A tryptophan, flanked by valine and methionine, marks one edge of a largely nonpolar site on the NAD(+)--protein-arginine ADP-ribosyltransferase of Corynebacterium. That strand and a nearby helix were the target surface for a series of nanobody designs. All structures and outcomes here were computed, and none was checked by experiment.

Target sequence: MSDDVGAQQVAEALDMAARHTPLKRDVLMWRGVRNWQAVFGETDLSGLPGLEIDQRRFTAVSTDRSVAEEEFTTFGKAGALLKMTVRKGTPGVWMPANGSQELAYQQEFLVPPGAIMKVIKVEKGELPTIHVELSNE

Starting nanobody: QVKLEESGGGLVQAGRSLRLSCAASEHTFSGIAMGWFRQAPGKERESVAVIILSVGTTSYADSVKGRFTISRDNAKKTLYLQMNSLKPEDTAVYYCAALRFRGGLYASWGQGTQVTVSS

The two are predicted to dock like this:
Amino acid sequence: MSDDVGAQQVAEALDMAARHTPLKRDVLMWRGVRNWQAVFGETDLSGLPGLEIDQRRFTAVSTDRSVAEEEFTTFGKAGALLKMTVRKGTPGVWMPANGSQELAYQQEFLVPPGAIMKVIKVEKGELPTIHVELSNE
Amino acid sequence: QVKLEESGGGLVQAGRSLRLSCAASEHTFSGIAMGWFRQAPGKERESVAVIILSVGTTSYADSVKGRFTISRDNAKKTLYLQMNSLKPEDTAVYYCAALRFRGGLYASWGQGTQVTVSS
């Protein structure tokens, strides 16, 4: 049986399971993006604060800033680092970074669709840092 | 390479119990979650039970809550489904799956084991 068969059923099952493992406190996490303009629908960083974006896909976020930065050092000029306050109650599942088999090293949190990302502020620079809040409302 | 083998299916009377087993290769116990899914003739495959490997948290379809229990033995790399109080509508091919994320969500599936519940 192909590994891709039933992808929708897998996504639904994981979404359901993630609702049983919400964050028990606010956690600071990081995500690199290749193209912040596409993510936010803006062309100027000064337009970002106050925006709210519905997350329509499973989103992986990391407690390790270097993991997020490493992913995007080789991509285009619109890259950015998201510094994320992921609010208590956000559903998700913890997973090992980079496919590690050691369950004790849980560095990434996989958030199902439906979370809202709100932009708080932007630190400009060569790789902008966009401060965001992620919650399920 | 992922290899999953289900066993324990069969023909049983309504109200009785079965226990399914899924033997997993070393690589399958390194994902996000494992689960049992089922597919009845003419229907889409549906989730039955999922266990999140990092914390052991379980989730069940409403139709099986209170009757089915998912469990695992990490040392034997084996996933179980205890199915109590079986009903004719539980008749299906039952699949074991390992759930992973690699830039997207995907699953590796076993070949399935038939469960038939007679009235």
């Amino acid at each position: 049986m192909s590994d891709d068969v039933g992808a929708q059923q897998v996504a639904e099952a994981l979404d359901m399971a993630a609702r049983h493992t919400p964050l028990k406190r606010d956690v600071l996490m990081w995500r690199g993006v290749r193209n912040w303009q596409a993510v936010f629908g803006e062309t100027d960083l000064s337009g970002l604060p106050g925006l709210e974006i519905d997350q329509r896909r499973f989103t992986a976020v990391s407690t390790d800033r270097s993991v997020a930065e490493e992913e995007f050092t080789t991509f285009g000029k619109a890259g950015a680092l998201l510094k994320m306050t992921v609010r208590k109650g956000t559903p998700g599942v913890w997973m090992p970074a980079n496919g590690s088999q050691e369950l004790a090293y849980q560095q990434e949190f996989l958030v199902p669709p439906g979370a809202i990302m709100k932009v708080i502020k932007v630190e400009k620079g060569e790789l902008p840092t966009i401060h965001v809040e992620l919650s399920n409302e | 390479q992922v290899k999953l083998e289900e066993s324990g299916g069969g023909l049983v009377q309504a109200g009785r119990s079965l226990r399914l087993s899924c033997a997993a290769s070393e690589h399958t116990f390194s994902g996000i979650a494992m689960g049992w899914f089922r597919q009845a003739p003419g229907k889409e495959r549906e989730s039955v039970a999922v266990i999140i490997l990092s914390v052991g948290t379980t989730s069940y379809a409403d139709s099986v809550k209170g009757r089915f229990t998912i469990s695992r033995d990490n040392a034997k790399k084996t996933l179980y489904l205890q199915m109590n109080s079986l009903k004719p509508e539980d008749t299906a091919v039952y699949y074991c799956a390992a759930l992973r994320f690699r830039g997207g969500l995907y699953a590796s599936w076993g070949q399935g084991t038939q469960v038939t519940v007679s009235s």

Residues are numbered sequentially along each chain, without an antibody scheme. Initially, the binder's Ser54 hydrogen-bonded to the backbone of that tryptophan, Trp94, while CDR2, CDR3 and the framework lay against the target helix spanning Gln9 to His20. Each design was built on the baseline, the best sequence so far.

For the S54E, F101I variant, binding to the target probably deteriorated. In CDR2, Ser54 had supplied the bond to Trp94, and in CDR3, Phe101 had rested on target Phe58, Ala60 and Leu110. The variant could not be placed reliably. Glutamate lacks serine's hydroxyl and isoleucine lacks a flat ring, so either change could have been responsible.

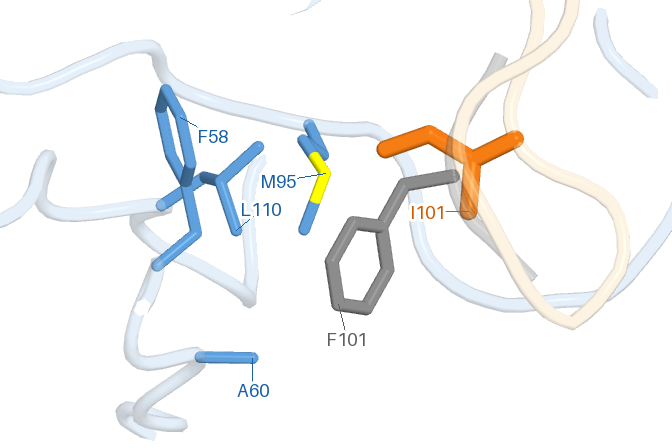
F101I beside target Phe58, Ala60, Met95 and Leu110, with the old side chain gray, the new one orange and target residues blue. Here and below, any dashes link polar atoms that lie close in one sampled model; the discussion ignores those that don't recur across predictions.

Following S30T and L105D, the complex showed impaired binding in the model. Ser30 of CDR1 had only grazed the target, whereas Leu105 of CDR3 had lain against target Val10, Ala11, Leu14 and Phe58. No dependable pose emerged. A charge on this nonpolar patch seemed the likelier cause, since burying a carboxylate strips away its water.

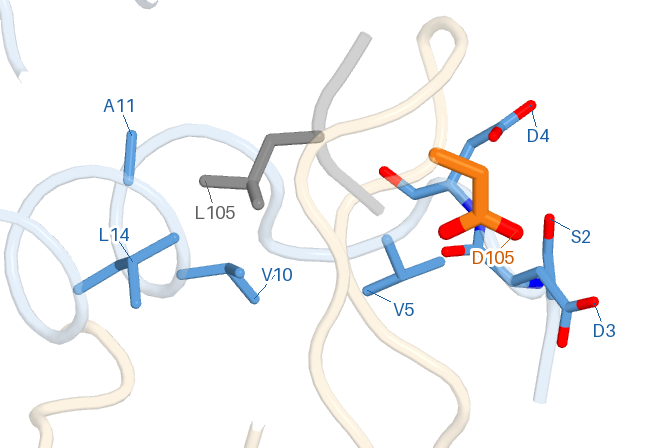
L105D, with the variant laid onto the earlier pose, near target Asp3, Val10, Ala11 and Leu14.

Given I52K and F101L, the variant was expected to fall far short of the baseline. Ile52 of CDR2 had sat against target Ala17 and Val93. The new binding geometry was uncertain, but lysine brought a charge to a hydrocarbon contact while leucine removed the ring at binder position 101, and both may have hurt.

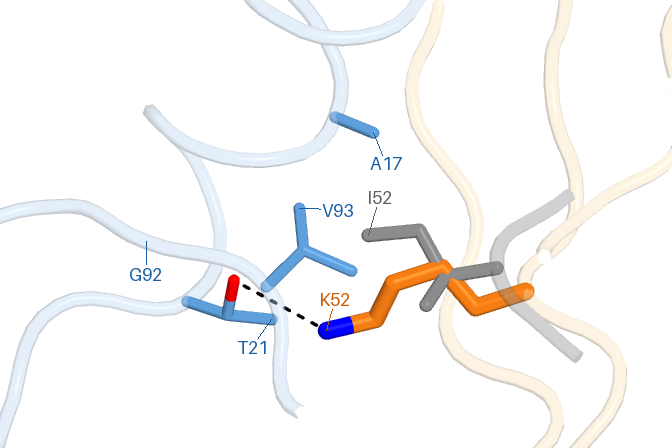
I52K near target Ala17, Thr21, Gly92 and Val93.

Carrying I52L alone, the modelled complex appeared more stable than the baseline. Leucine kept the contacts with target Ala17 and Val93 and also reached Thr21. The two isomers have the same size, but leucine branches farther from the backbone, which presumably fitted the space between helix and strand better. This design became the baseline.

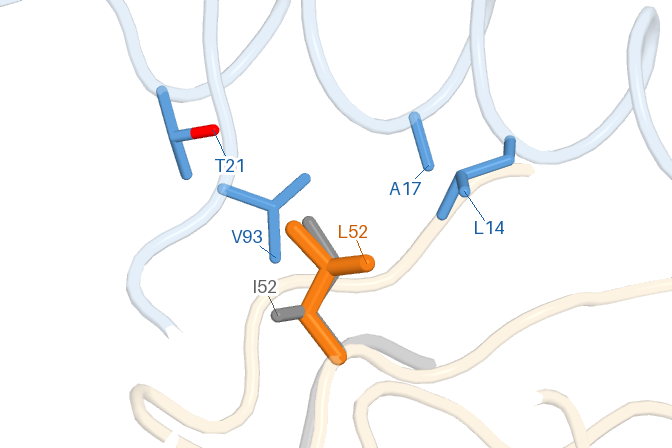
I52L among target Leu14, Ala17, Thr21 and Val93.

With V55I and F101H, binding probably weakened. In CDR2, isoleucine brushed target Thr21 as valine had, along with Gln106. Phe101 had been covering target Phe58, Ala60, Met95 and Leu110, but histidine retained only Met95 and Leu110. The binder also lost framework contacts with Val10 and the contact of its Thr57 with His20. A smaller, more polar ring may have filled the patch poorly.

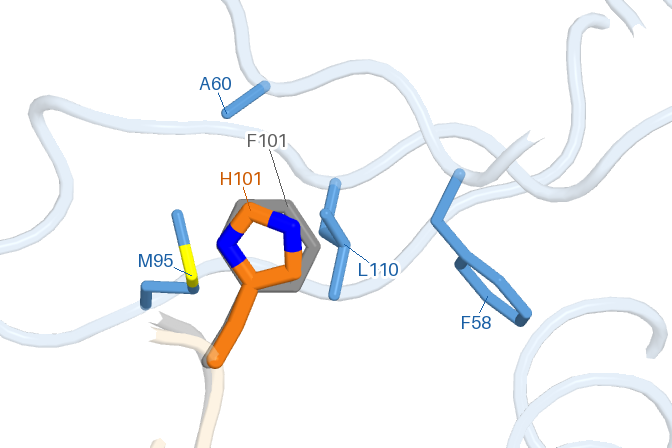
F101H beside target Phe58, Ala60, Met95 and Leu110.

After F29H and F101W, the complex showed improved predicted binding. In CDR1, His29 lightly touched target Gly99 and Ser100, where phenylalanine had made no lasting contact. Trp101 met the same target residues as Phe101, although binder Leu105 no longer reached Phe58. The broader indole plausibly covered the patch more fully, but its contribution was not separated from that of His29. Both substitutions joined I52L in the baseline.

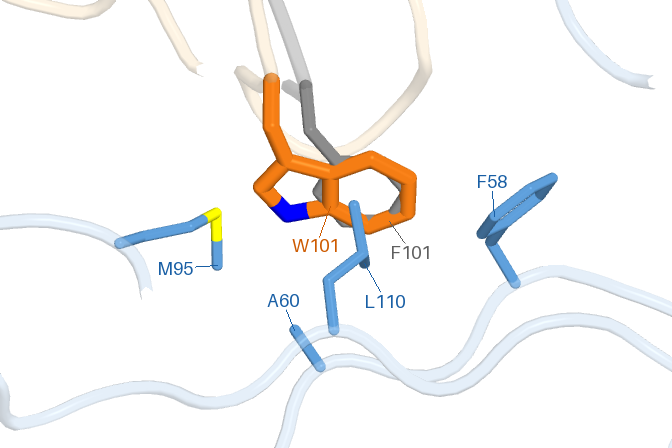
F101W against target Phe58, Ala60, Met95 and Leu110.

With I32V and A33V in CDR1, the variant was expected to bind far less well than the baseline. Ile32 had nestled against target Leu14 and Met95, and Ala33 had just reached Leu14. The model offered no reliable placement. Shortening one side chain while enlarging its neighbor may have disturbed the fit of the loop.

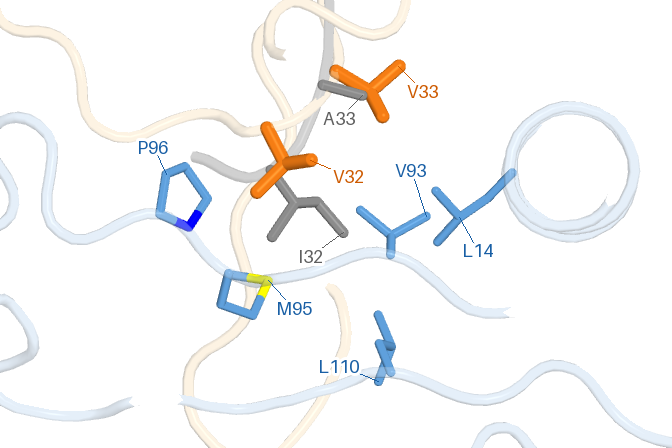
I32V and A33V near target Leu14, Val93, Met95 and Pro96.

Bearing G31Q and L105R, the predicted complex appeared much less stable. Gln31 in CDR1 skimmed target Pro96, just as glycine had. Arg105 gave up leucine's contacts with target Val10, Ala11 and Leu14 and formed a salt bridge with Asp3, while framework Trp109 lost a hydrogen bond to the backbone of target Val5. The ion pair was apparently a poor exchange for nonpolar packing.

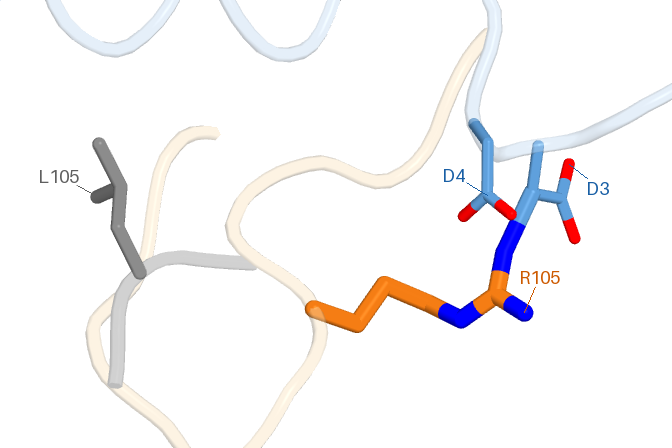
L105R near target Asp3 and Asp4, with the old binder laid onto the new pose.

For the I32V, L52I variant, binding probably deteriorated sharply. Val32 still met target Leu14 and Met95, and Ile52 still met Ala17 and Val93. Elsewhere, binder Leu105 traded Val10 for Phe58, and framework Glu44 lost its hydrogen bond to target Gln9. Reversing the favorable I52L may have contributed, but the unchanged partners at the substituted sites did not explain so large a decline.

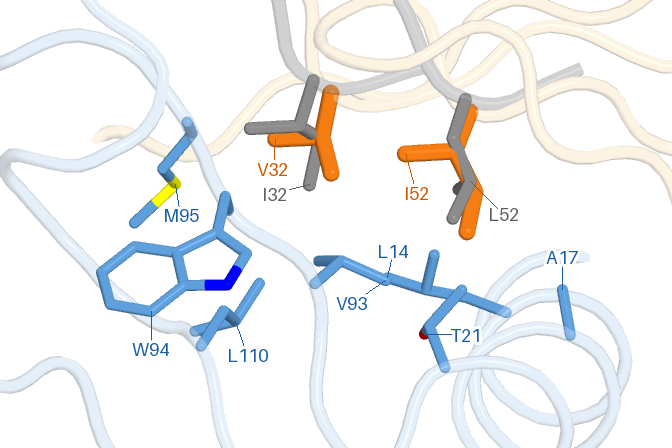
I32V and L52I among target Leu14, Ala17, Val93 and Met95.

Following H29S and I32G, the complex showed severely impaired binding in the model. Ser29 made only glancing contacts, now with target Pro96 and Ala104. Gly32 had no side chain to press against Leu14 and Met95, and the nanobody shifted. Its Val50 gained contact with target Ala13, but the hydrogen bonds to the Trp94 and Val5 backbones disappeared, as did packing on His20. This suggested that Ile32 helped to seat the whole binder.

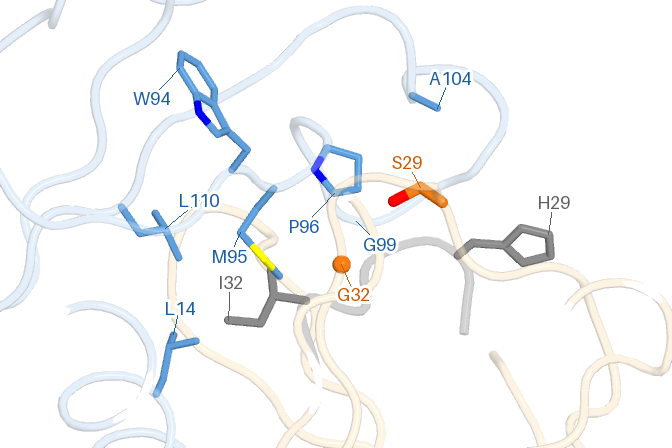
I32G and H29S near target Leu14, Trp94, Met95, Pro96 and Gly99.

Given I32P, L53H and L105R, the variant was expected to trail the baseline by a wide margin. Pro32 kept target Leu14 and Met95 and added Leu110, while His53 in CDR2 came just within reach of Pro96. Arg105, however, found no stable partner. Binder Leu99 gained Leu14, but Trp101 lost Ala60 and Met95, and Ala107 lost Val10. Much of the CDR3 packing had loosened, although no single substitution could be blamed.

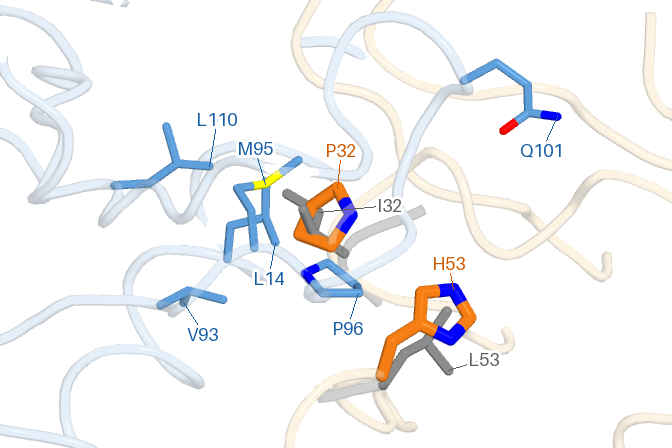
I32P and L53H near target Leu14, Val93, Met95, Pro96 and Leu110.

Carrying H29F, S30G and W101F, the computed complex appeared less stable than the baseline. Binder positions 29 and 30 lost their faint contacts around target Gly99, and Phe101 missed Phe58, which tryptophan had reached. Binder Leu105 again swapped Val10 for Phe58, and the Glu44 bond to target Gln9 was lost. The result supported the pairing of His29 with Trp101 without distinguishing their roles.

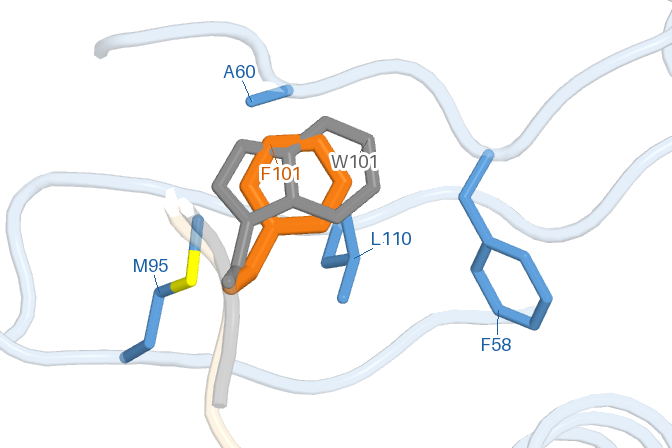
W101F beside target Phe58, Ala60, Met95 and Leu110.

For the G56D variant, binding probably persisted about unchanged. This CDR2 position had no regular contact with the target as either glycine or aspartate, so the charge could presumably stay in water. The binder's Trp109 lost its bond to target Val5 at no evident cost. The baseline kept glycine.

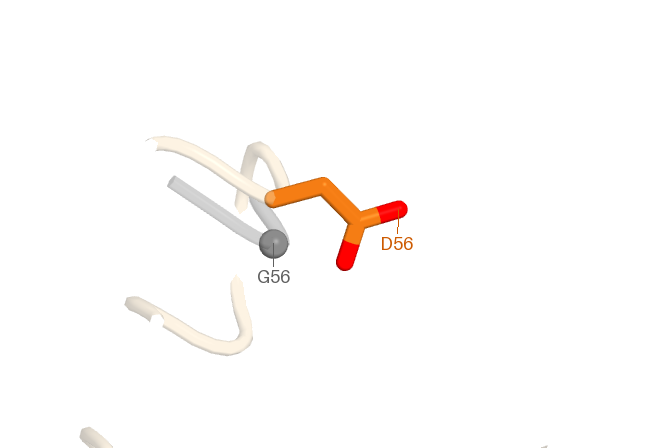
G56D, with no target residue close enough to be drawn.

Following L99F, the complex showed essentially unchanged predicted binding. Leu99 in CDR3 had touched target Val10, and phenylalanine extended across Ala13 and Leu14 as well. The helix face evidently had room for a ring, but the wider contact brought no clear advantage, and the substitution was not retained.

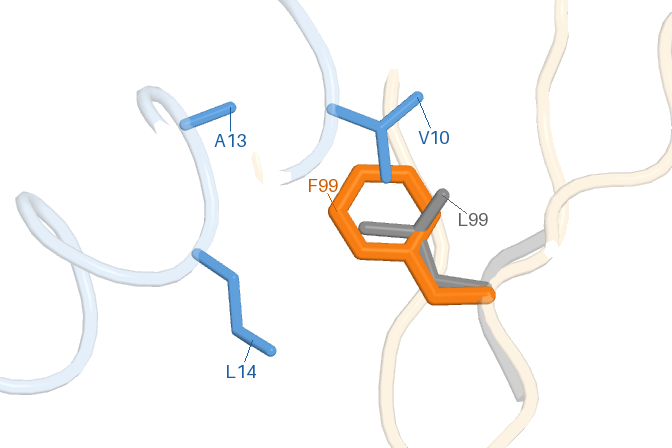
L99F against target Val10, Ala13 and Leu14.

With S30Q and L105W, the variant was expected to fall well below the baseline. Gln30 settled against target Gly99, and Trp105 added Phe58 and Leu110 to leucine's partners. Binder Leu99 gained Leu14, but Ile32 lost it, Ala107 lost Val10, and Glu44 lost its bond to Gln9. The bulky indole may have made its own contacts at the expense of the surrounding fit.

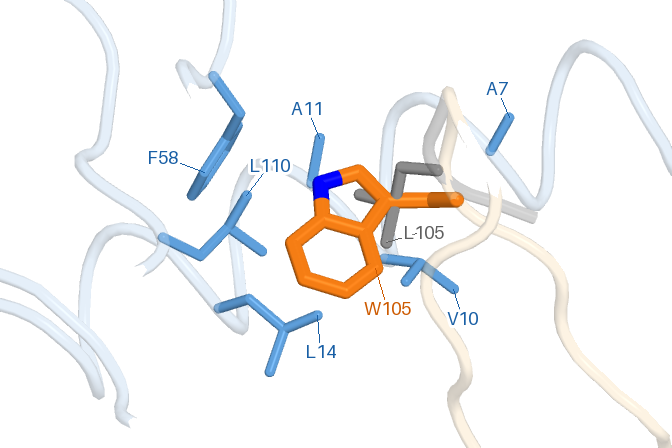
L105W among target Val10, Ala11, Leu14, Phe58 and Leu110.

Carrying W101Y and A107M in CDR3, the modelled complex appeared far less stable, and no trustworthy pose was found. Tyrosine brought a hydroxyl to the nonpolar patch that tryptophan had covered, and methionine needed more room than alanine had occupied beside target Val10. Either mismatch could have accounted for the result.

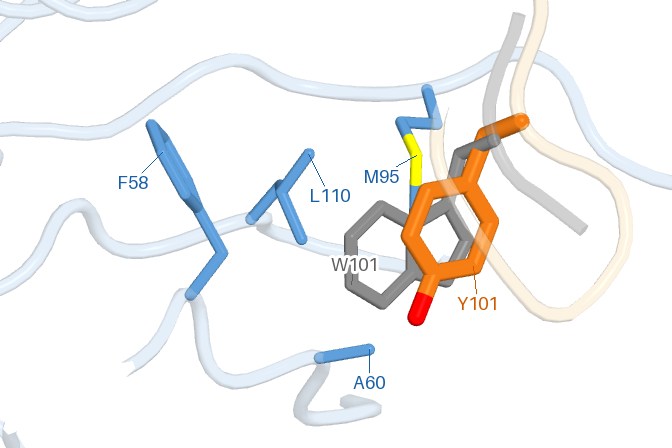
W101Y near target Phe58, Ala60, Met95 and Leu110.

For the S30G, G31I, V55T variant, binding probably improved. Gly30 and Ile31 made no persistent contact, giving up light touches on target Gly99 and Pro96, and Thr55 grazed Thr21 as valine had. Contact with target Leu14 passed from binder Ile32 to Leu99. These contacts did not explain the gain, though a change in the shape of CDR1 or a more polar rim was conceivable. All three substitutions entered the baseline.

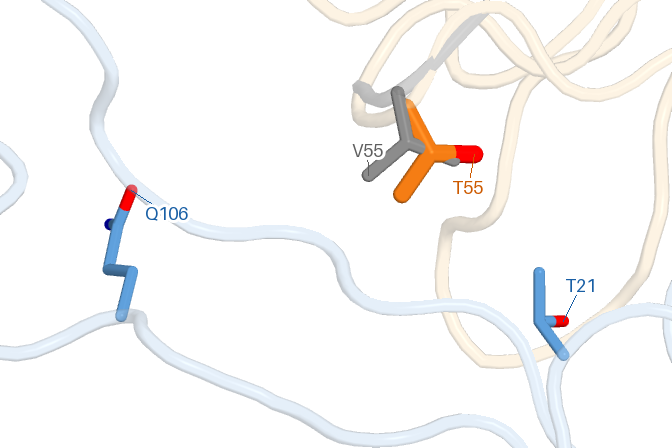
V55T near target Thr21 and Gln106.

After I32L and Y106F, the complex showed impaired predicted binding. Binder position 106 in CDR3 made no sustained contact with either ring. Leu32 reached target Leu14 but abandoned Met95, which isoleucine had held. That exchange was the more plausible cause, suggesting that leucine's branching suited this position less well than it had suited position 52.

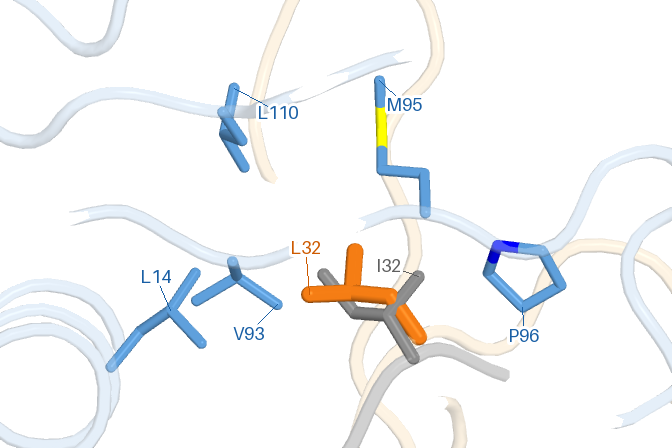
I32L among target Leu14, Val93, Met95, Pro96 and Leu110.

The best design overall carried F29H, S30G, G31I, I52L, V55T and F101W. It was predicted to bind far better than the starting nanobody, and its interface was modelled with confidence.

Final nanobody: QVKLEESGGGLVQAGRSLRLSCAASEHTHGIIAMGWFRQAPGKERESVAVILLSTGTTSYADSVKGRFTISRDNAKKTLYLQMNSLKPEDTAVYYCAALRWRGGLYASWGQGTQVTVSS

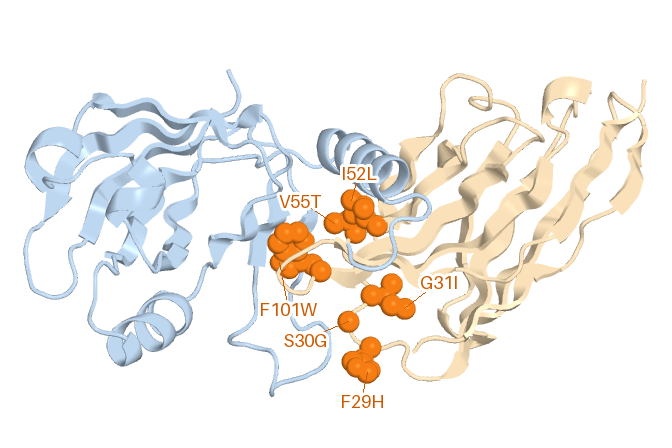
The whole final complex, with the target pale blue, the binder pale orange and side chains that differ from the start as orange spheres.

Taken together, the predictions favored closely fitted nonpolar side chains at the center of this site. Binder position 52 preferred leucine against target Ala17 and Val93, the only gain traced to a single substitution. Position 101 did best with tryptophan, introduced alongside His29, over target Phe58, Ala60, Met95 and Leu110. Leu105 suited the helix at Val10, Ala11 and Leu14, and Ile32 suited Met95. Position 99 accepted leucine or phenylalanine. Around this core, the favored design kept hydrogen bonds from Ser54 to the target's Trp94 backbone and from Glu44 to Gln9, with binder Phe37, Ala107 and Trp109 against target Val10.

The predictions disfavored designs with a charge at binder position 52, 54 or 105, a smaller side chain at 101, tryptophan at 105, or any tested replacement of Ile32, although each of these came with other substitutions. Charge was tolerated at position 56, away from the target. Additional contacts alone did not improve predicted binding, and the models favored preserving the fit across both helix and strand.